# Mutating an antibody Fv against a YfiR family protein

The target is a YfiR family protein from Flavobacteriales.

Target sequence: MYNKFKISFLLGLVILFKSSITFSQMDPAKALKMKMKGMYLYQFAKNVYWPSDYNTGDFSVGIFGSKDLFNLLNTTFKDKVTGSQKIVWDFYETASDIKDCHLLFVCKEETNMISKVTKLIKQKTLLVTELADISNSSSSMINLLYVNSRLRYQLNKSESEKNNFKFKQKFADLAYSKI

Starting Fv: VH: QVQLVQSGAEVKKPGSSVKVSCKASGYTFTDYNIHWVRQAPGQGLEWIGYIYPGTGTTEYNQKFKDKATITADESTNTAYMELSSLRSEDTAVYYCAREENFVIYWGQGTLVTVSS VL: DIQMTQSPSTLSASVGDRVTITCSASSSNFLIHWYQQKPGKAPKLLIYTIEFLASGVPARFSGSGSGTEFTLTISSLQPDDFATYYCHQERRNSLTFGQGTKVEVK

This is the structural model for those sequences.
Amino acid sequence: MYNKFKISFLLGLVILFKSSITFSQMDPAKALKMKMKGMYLYQFAKNVYWPSDYNTGDFSVGIFGSKDLFNLLNTTFKDKVTGSQKIVWDFYETASDIKDCHLLFVCKEETNMISKVTKLIKQKTLLVTELADISNSSSSMINLLYVNSRLRYQLNKSESEKNNFKFKQKFADLAYSKI
Amino acid sequence: QVQLVQSGAEVKKPGSSVKVSCKASGYTFTDYNIHWVRQAPGQGLEWIGYIYPGTGTTEYNQKFKDKATITADESTNTAYMELSSLRSEDTAVYYCAREENFVIYWGQGTLVTVSS
Amino acid sequence: DIQMTQSPSTLSASVGDRVTITCSASSSNFLIHWYQQKPGKAPKLLIYTIEFLASGVPARFSGSGSGTEFTLTISSLQPDDFATYYCHQERRNSLTFGQGTKVEVK
């Protein structure tokens, strides 16, 4: 009994230390890439003329596909606001988890789900994607991509305007490309 | 760890040229822009231009289009900036810099002095 | 054709002062960064994209602004903060620096 108790305590201690050691130590370069995606999502929230019924309560940004991205954004950007609205970050692991939000980011890992996601959000949500090119989906309104290892964005103005999401002109002028 | 190591200081006569090197290490050289920036004594920072070594694409500040030539050698992971027709106004510290998502990794600077 | 104008060009301050430096861009942008430079050293990133602190930068530094007007604030100036500060803008792969603001001992 004494040896079993000591072995269990030591094993519990080792598991605790291994858990601490194996907690994700995010590579600094990977963390920077995620912070830059968060910065762009934050700027997208601030650079859209939202319909008037979007200007009350919290401003919700959904992250679909990457728990690591969500965790980083939810800590690093937790105090950010757009106008008078607090920005709230939500994580969706599967498409069926997606709830009403103002802005939804479909991570690269879930690009094959964009058609399903589009049906679920029913034109109520600004759709942000991580496609190789924005033309690869007719539903994407903003697309994040890397050009020369720099994160850039593309816009589909006609699709966003169909949903009453209008981009501020100077923000649109900074896009890598527009369709 | 990203490092940019520049060639040593140069003293040049007016009308000559100088070629400053910037050796990169700690990352994939061809994947990132390398910028050149100068700072004359007591003056601010001036952007000269960049190269993307992966394609050899360059862009220049209009002020330097006829002054600077930026190149890269992938085999040695080295970027170069050549300044032609040197004048005393070209006396400055010249920096190379790699940019990734708004984080800039600066070289240590290379002083180019142009005097007769 | 993008211009960045900083104000003031020189600022005399004492340790503990709240320091405010402004930057005006000729065109609206959010890719606005702030750099600190000490004599004989390469510039050091302080703030990226208006308001985000770079790694290892003390919390007394902050950035704000939108459109064409941006501010760097040092809430309580420390001896290490006497330096020249530059705002910097990216646009279509080109870089533009403000003329700098020298913060010096009063």

All structures and binding effects here are predictions, as none of these antibodies has been made or assayed.

1. The first mutant combines L:F30V and L:R92K, and predicted affinity falls sharply. (H: and L: mark the antibody's heavy and light chains, target residues have no prefix, and each chain is numbered sequentially.) In the starting design, L:F30 of CDR-L1 nestles among M39, Y40, Q43, Y153, F171 and L174, while L:R92 of CDR-L3 hydrogen-bonds to the D173 backbone. The mutant cannot be placed reliably on the target. Valine is probably too small for that largely hydrophobic pocket, though either mutation could contribute. The starting design remains the running best.

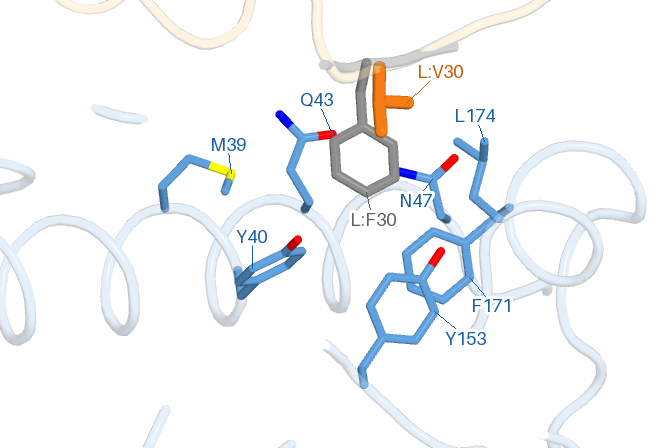
L:F30V beside target residues M39, Y40, Y153 and F171, with the old side chain gray, the new one orange and the target blue. In every panel, a dashed line is a polar contact in that particular model; only those that persist from model to model count as bonds in the text.

2. With H:Y32W and L:E90R, the modelled interaction gets much weaker. H:Y32 of CDR-H1 originally rests against S149, and L:E90 of CDR-L3 forms a salt bridge with R150. The mutant's binding geometry is uncertain, but arginine would replace an attraction to R150 with a repulsion. The bulkier tryptophan may add a cost of its own.

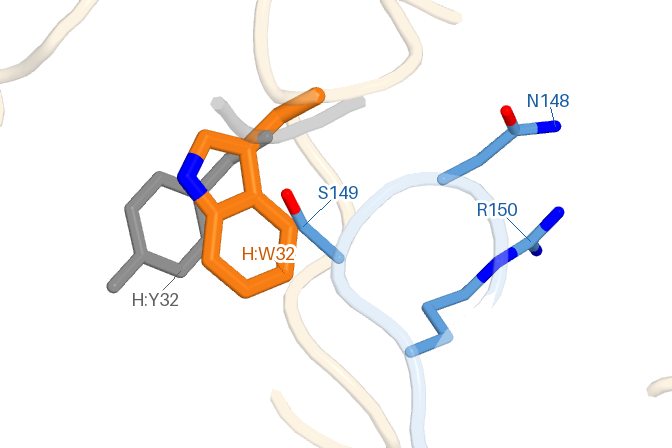
H:Y32W with target residues N148, S149 and R150.

3. Pairing L:S28E with L:T49K lowers predicted affinity steeply. In the running best, L:S28 of CDR-L1 touches K170, and L:T49 of CDR-L2 lies against M36 and M39. Glutamate might seem a good partner for K170, but a long, charged lysine is plausibly hard to accommodate beside the methionines. No dependable model of the complex emerges to check this reading.

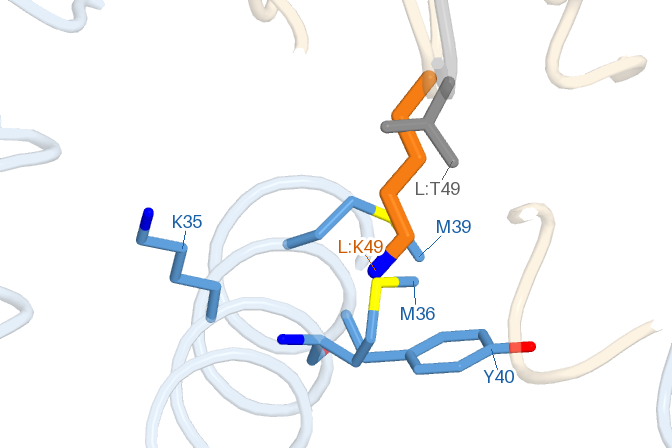
L:T49K, laid onto the earlier design's pose, with target residues K35, M36, M39 and Y40.

4. Next come L:N29V and L:E90D, which leave the modelled interaction far weaker. L:N29 of CDR-L1 sits against L174, whereas valine only grazes it. L:D90 keeps the salt bridge to R150 and adds a backbone hydrogen bond, though it no longer lies snugly against that residue. Elsewhere, L:F30 loses M39 and L:R92 loses its bond to D173. Loosening around CDR-L1 is a reasonable explanation, but neither mutation is tested alone.

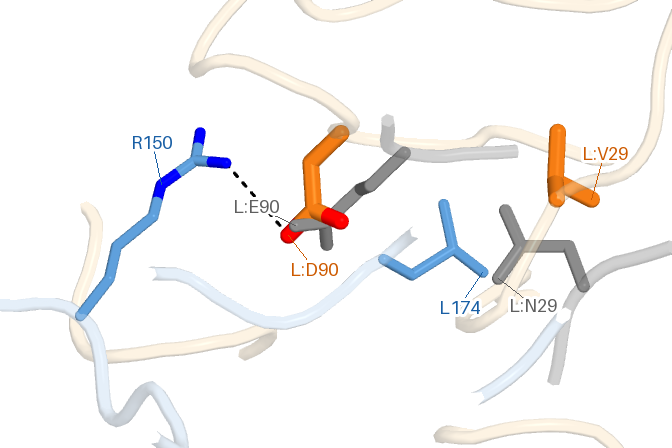
L:E90D and L:N29V with target residues R150 and L174.

5. H:E99D shortens an acidic side chain in CDR-H3, and predicted affinity rises. Glutamate scarcely meets R150, but aspartate settles against it and forms a salt bridge. L:E90 also gains a salt bridge with R152, although L:R92 lets go of D173. The shorter side chain apparently holds its charge in a better place, so geometry can matter even when charge is unchanged. This mutant becomes the running best.

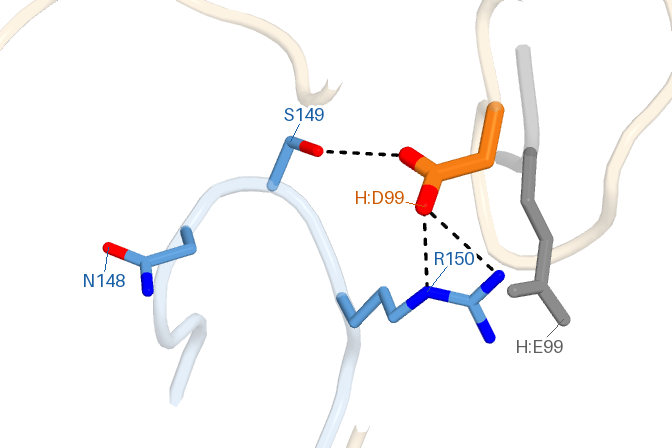
H:E99D with target residues N148, S149 and R150.

6. Adding H:T57D and H:F102D weakens the modelled interaction greatly. Position H:57 in CDR-H2 makes no lasting target contact with either side chain. H:F102 of CDR-H3 covers L32 and M36; aspartate retains M36 and forms a salt bridge with R150, but gives up L32, which H:V103 picks up. Hydrogen bonds from L:E51 to Y42 and from L:R92 to R152 also disappear. The new ion pair seems a poor trade for an aromatic ring on a hydrophobic surface.

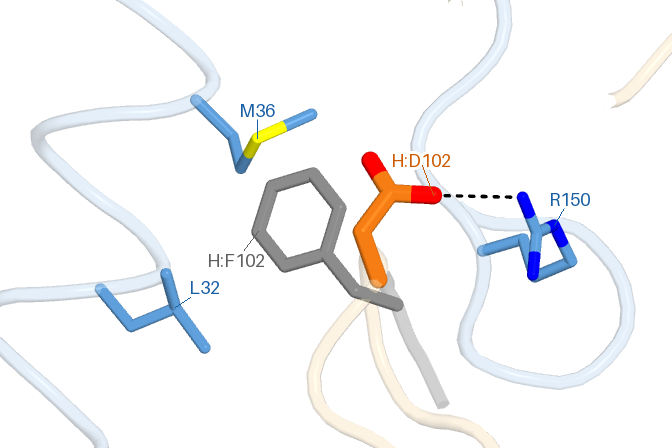
H:F102D with target residues L32, M36 and R150.

7. On its own, H:N101D in CDR-H3 makes predicted affinity fall. Like asparagine, aspartate touches M36 and hydrogen-bonds to the L151 backbone, and it also contacts R150. L:R92 regains D173, but L:E90 loses its close fit against R150 and its salt bridge with R152. Another acid here may disturb the existing arrangement around those arginines.

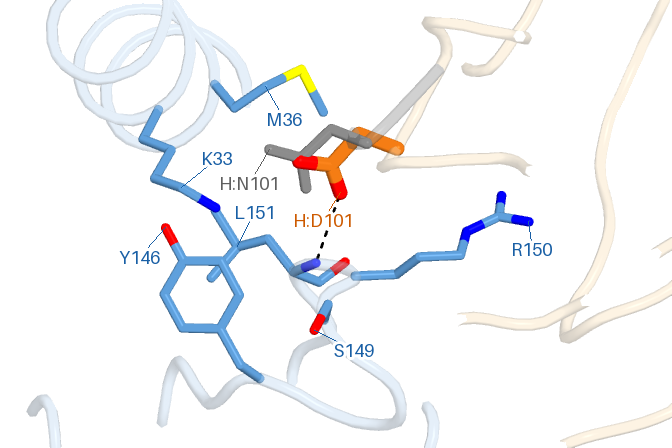
H:N101D with target residues M36, Y146, R150 and L151.

8. When H:T57D is paired with L:R91Y, the modelled interaction gets stronger. H:D57 only brushes N148, while tyrosine at L:91 in CDR-L3 leans on L174 as arginine did. H:E100 now reaches L32, and L:R92 recovers its bond to the D173 backbone. An aromatic ring plausibly suits the leucine better than a charged side chain does, though the gain cannot be assigned to one mutation. Both join H:E99D in the running best.

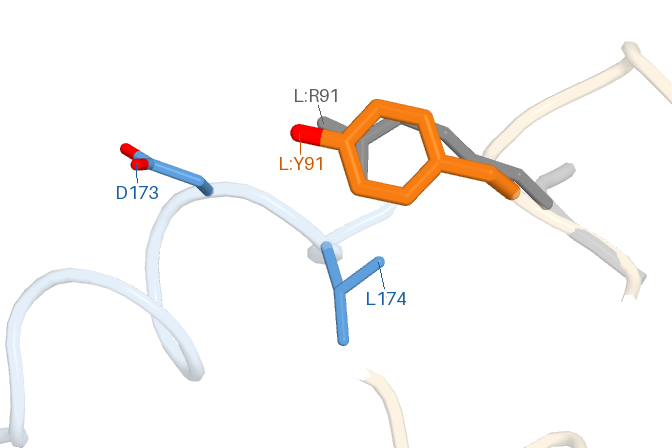
L:R91Y with target residues D173 and L174.

9. The combination of H:Y32E and L:F30Y brings a large fall in predicted affinity. Position H:32 exchanges its contact with S149 for a salt bridge to K33. L:Y30 keeps most of phenylalanine's neighbors and hydrogen-bonds to Y153. These contacts look reasonable and do not explain the result. Burying a hydroxyl may be costly, as may removing the ring at H:32.

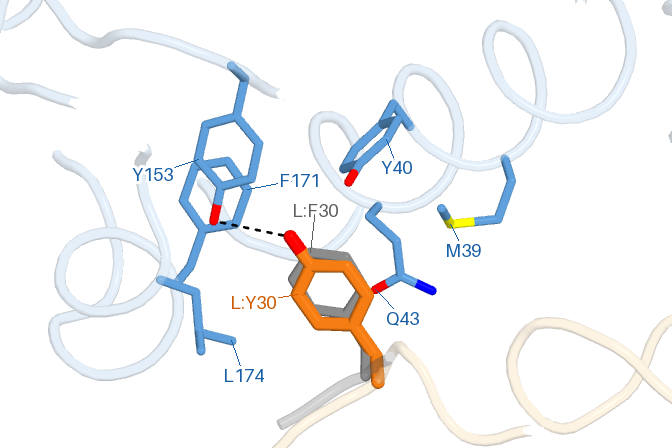
L:F30Y among target residues M39, Y40, Q43, Y153, F171 and L174.

10. H:N101D is now made in the current running best, and the modelled interaction weakens. The contacts with M36 and the L151 backbone persist. H:D31 gains a backbone hydrogen bond to S149, while H:E100 slips off L32. With the same outcome in two backgrounds, this site appears to prefer a neutral amide, perhaps because a carboxylate is harder to strip of water.

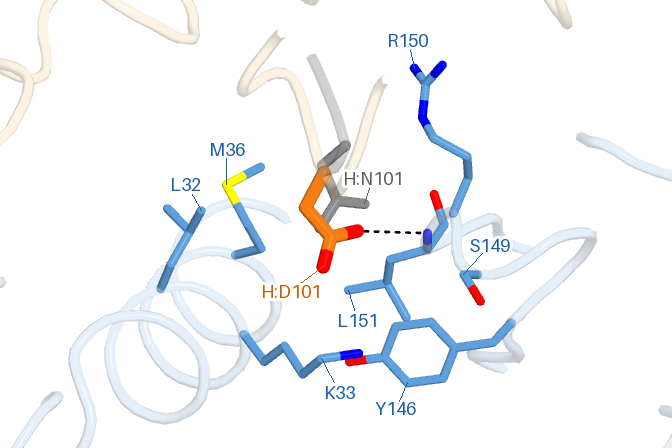
H:N101D with target residues L32, M36, S149 and L151.

11. For the mutant carrying H:Y52F and L:F30S, predicted affinity drops a long way. H:Y52 of CDR-H2 lies against N148 in the running best, and L:F30 occupies its hydrophobic pocket. The mutant's position on the target is too uncertain to read new contacts. Replacing a whole ring with small, polar serine seems a likelier cause than removing a hydroxyl at H:52.

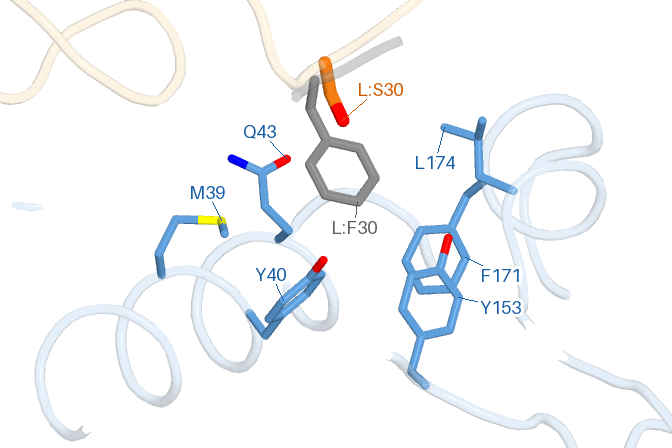
L:F30S among target residues M39, Y40, Q43, Y153, F171 and L174.

12. L:N29R together with L:F52L gives a much weaker modelled interaction. Arginine at L:29 hardly engages L174, echoing valine there. L:F52 of CDR-L2 spans M39, Y42, F77 and K80, but leucine holds only M39 and F77. CDR-H3 gains contacts with S149, K33 and R150 while H:E100 loses L32. The broad aromatic face at L:52, the fit at L:29, or both probably matter more than those gains.

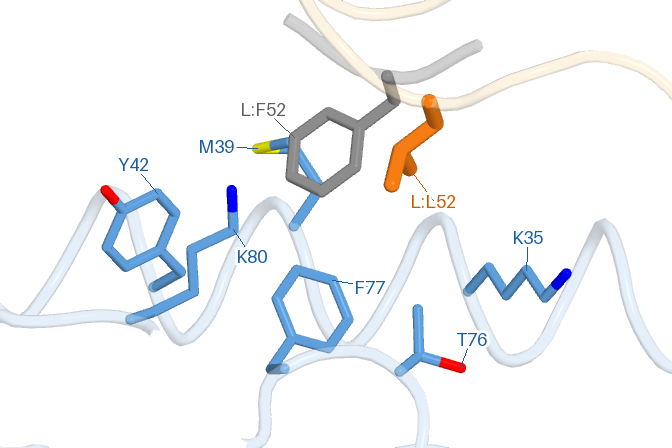
L:F52L with target residues M39, Y42, F77 and K80.

13. Introducing H:E100L and L:E90D raises predicted affinity. Glutamate at H:100 in CDR-H3 meets only L32, whereas leucine fits against A29, L32, K33 and S149. L:D90 preserves the salt bridges to R150 and R152. H:Y32 leaves S149, but H:D99 gains a backbone hydrogen bond to it, H:N101 reaches Y146, and L:L95 meets R150. Leucine's wider nonpolar contact is the most visible explanation, although aspartate may contribute. Both mutations pass into the running best.

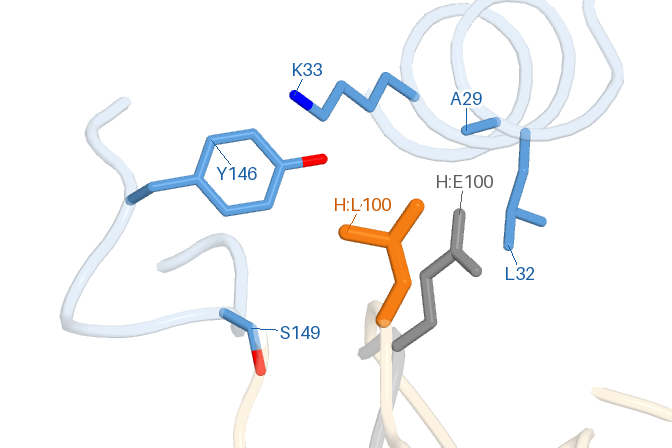
H:E100L with target residues A29, L32, K33 and S149.

14. With L:N93I in CDR-L3, the modelled interaction becomes weaker. Asparagine hydrogen-bonds to R152, which isoleucine's nonpolar side chain merely skims. L:R92 loses D173 and L:L95 loses R150, and new hydrogen bonds from H:N33 and H:Y50 to N148 evidently do not compensate. R152 seems to need a polar partner here, and the running best is unchanged.

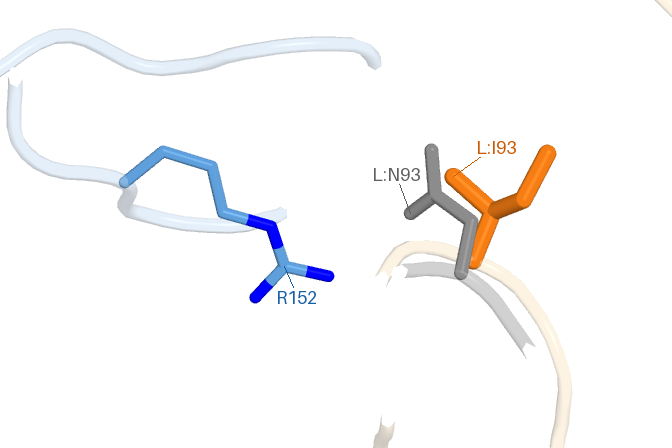
L:N93I with target residue R152.

The best design overall is mutant 13, which carries H:T57D, H:E99D, H:E100L, L:E90D and L:R91Y. Its predicted affinity is far above that of the starting design, and its interface is modelled with confidence.

Final Fv: VH: QVQLVQSGAEVKKPGSSVKVSCKASGYTFTDYNIHWVRQAPGQGLEWIGYIYPGTGDTEYNQKFKDKATITADESTNTAYMELSSLRSEDTAVYYCARDLNFVIYWGQGTLVTVSS VL: DIQMTQSPSTLSASVGDRVTITCSASSSNFLIHWYQQKPGKAPKLLIYTIEFLASGVPARFSGSGSGTEFTLTISSLQPDDFATYYCHQDYRNSLTFGQGTKVEVK

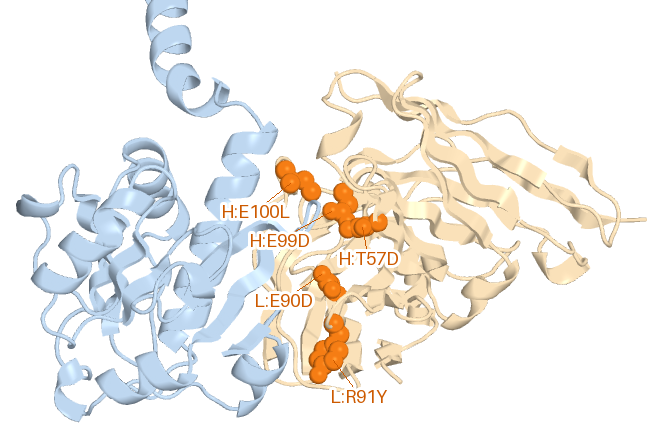
The whole final complex, with the target pale blue, the antibody pale orange and the side chains that differ from the start as orange spheres.

Against this target, the predictions favor hydrophobic side chains over the helices. These are phenylalanine at L:30 in the pocket around Y40 and F171, phenylalanine at L:52 across Y42 and F77, tyrosine at L:91 on L174, and leucine at H:100 with phenylalanine at H:102 around L32 and M36. Near R150 and R152, they favor well-placed polar groups: aspartate at H:99, an acid at L:90 and asparagine at L:93, with neutral asparagine at H:101 bonding to the L151 backbone. The evidence is cleanest for H:99, H:101 and L:93, which are each mutated alone; the other preferences are inferred from pairs.

The predictions argue against shrinking or hydroxylating L:F30, giving up the rings at L:52 or H:102, replacing L:N29 or H:Y32, and placing positive charge at L:49 or L:90. They also caution against judging a mutant by a new salt bridge, since those that gain one while losing an aromatic contact are expected to bind much more weakly.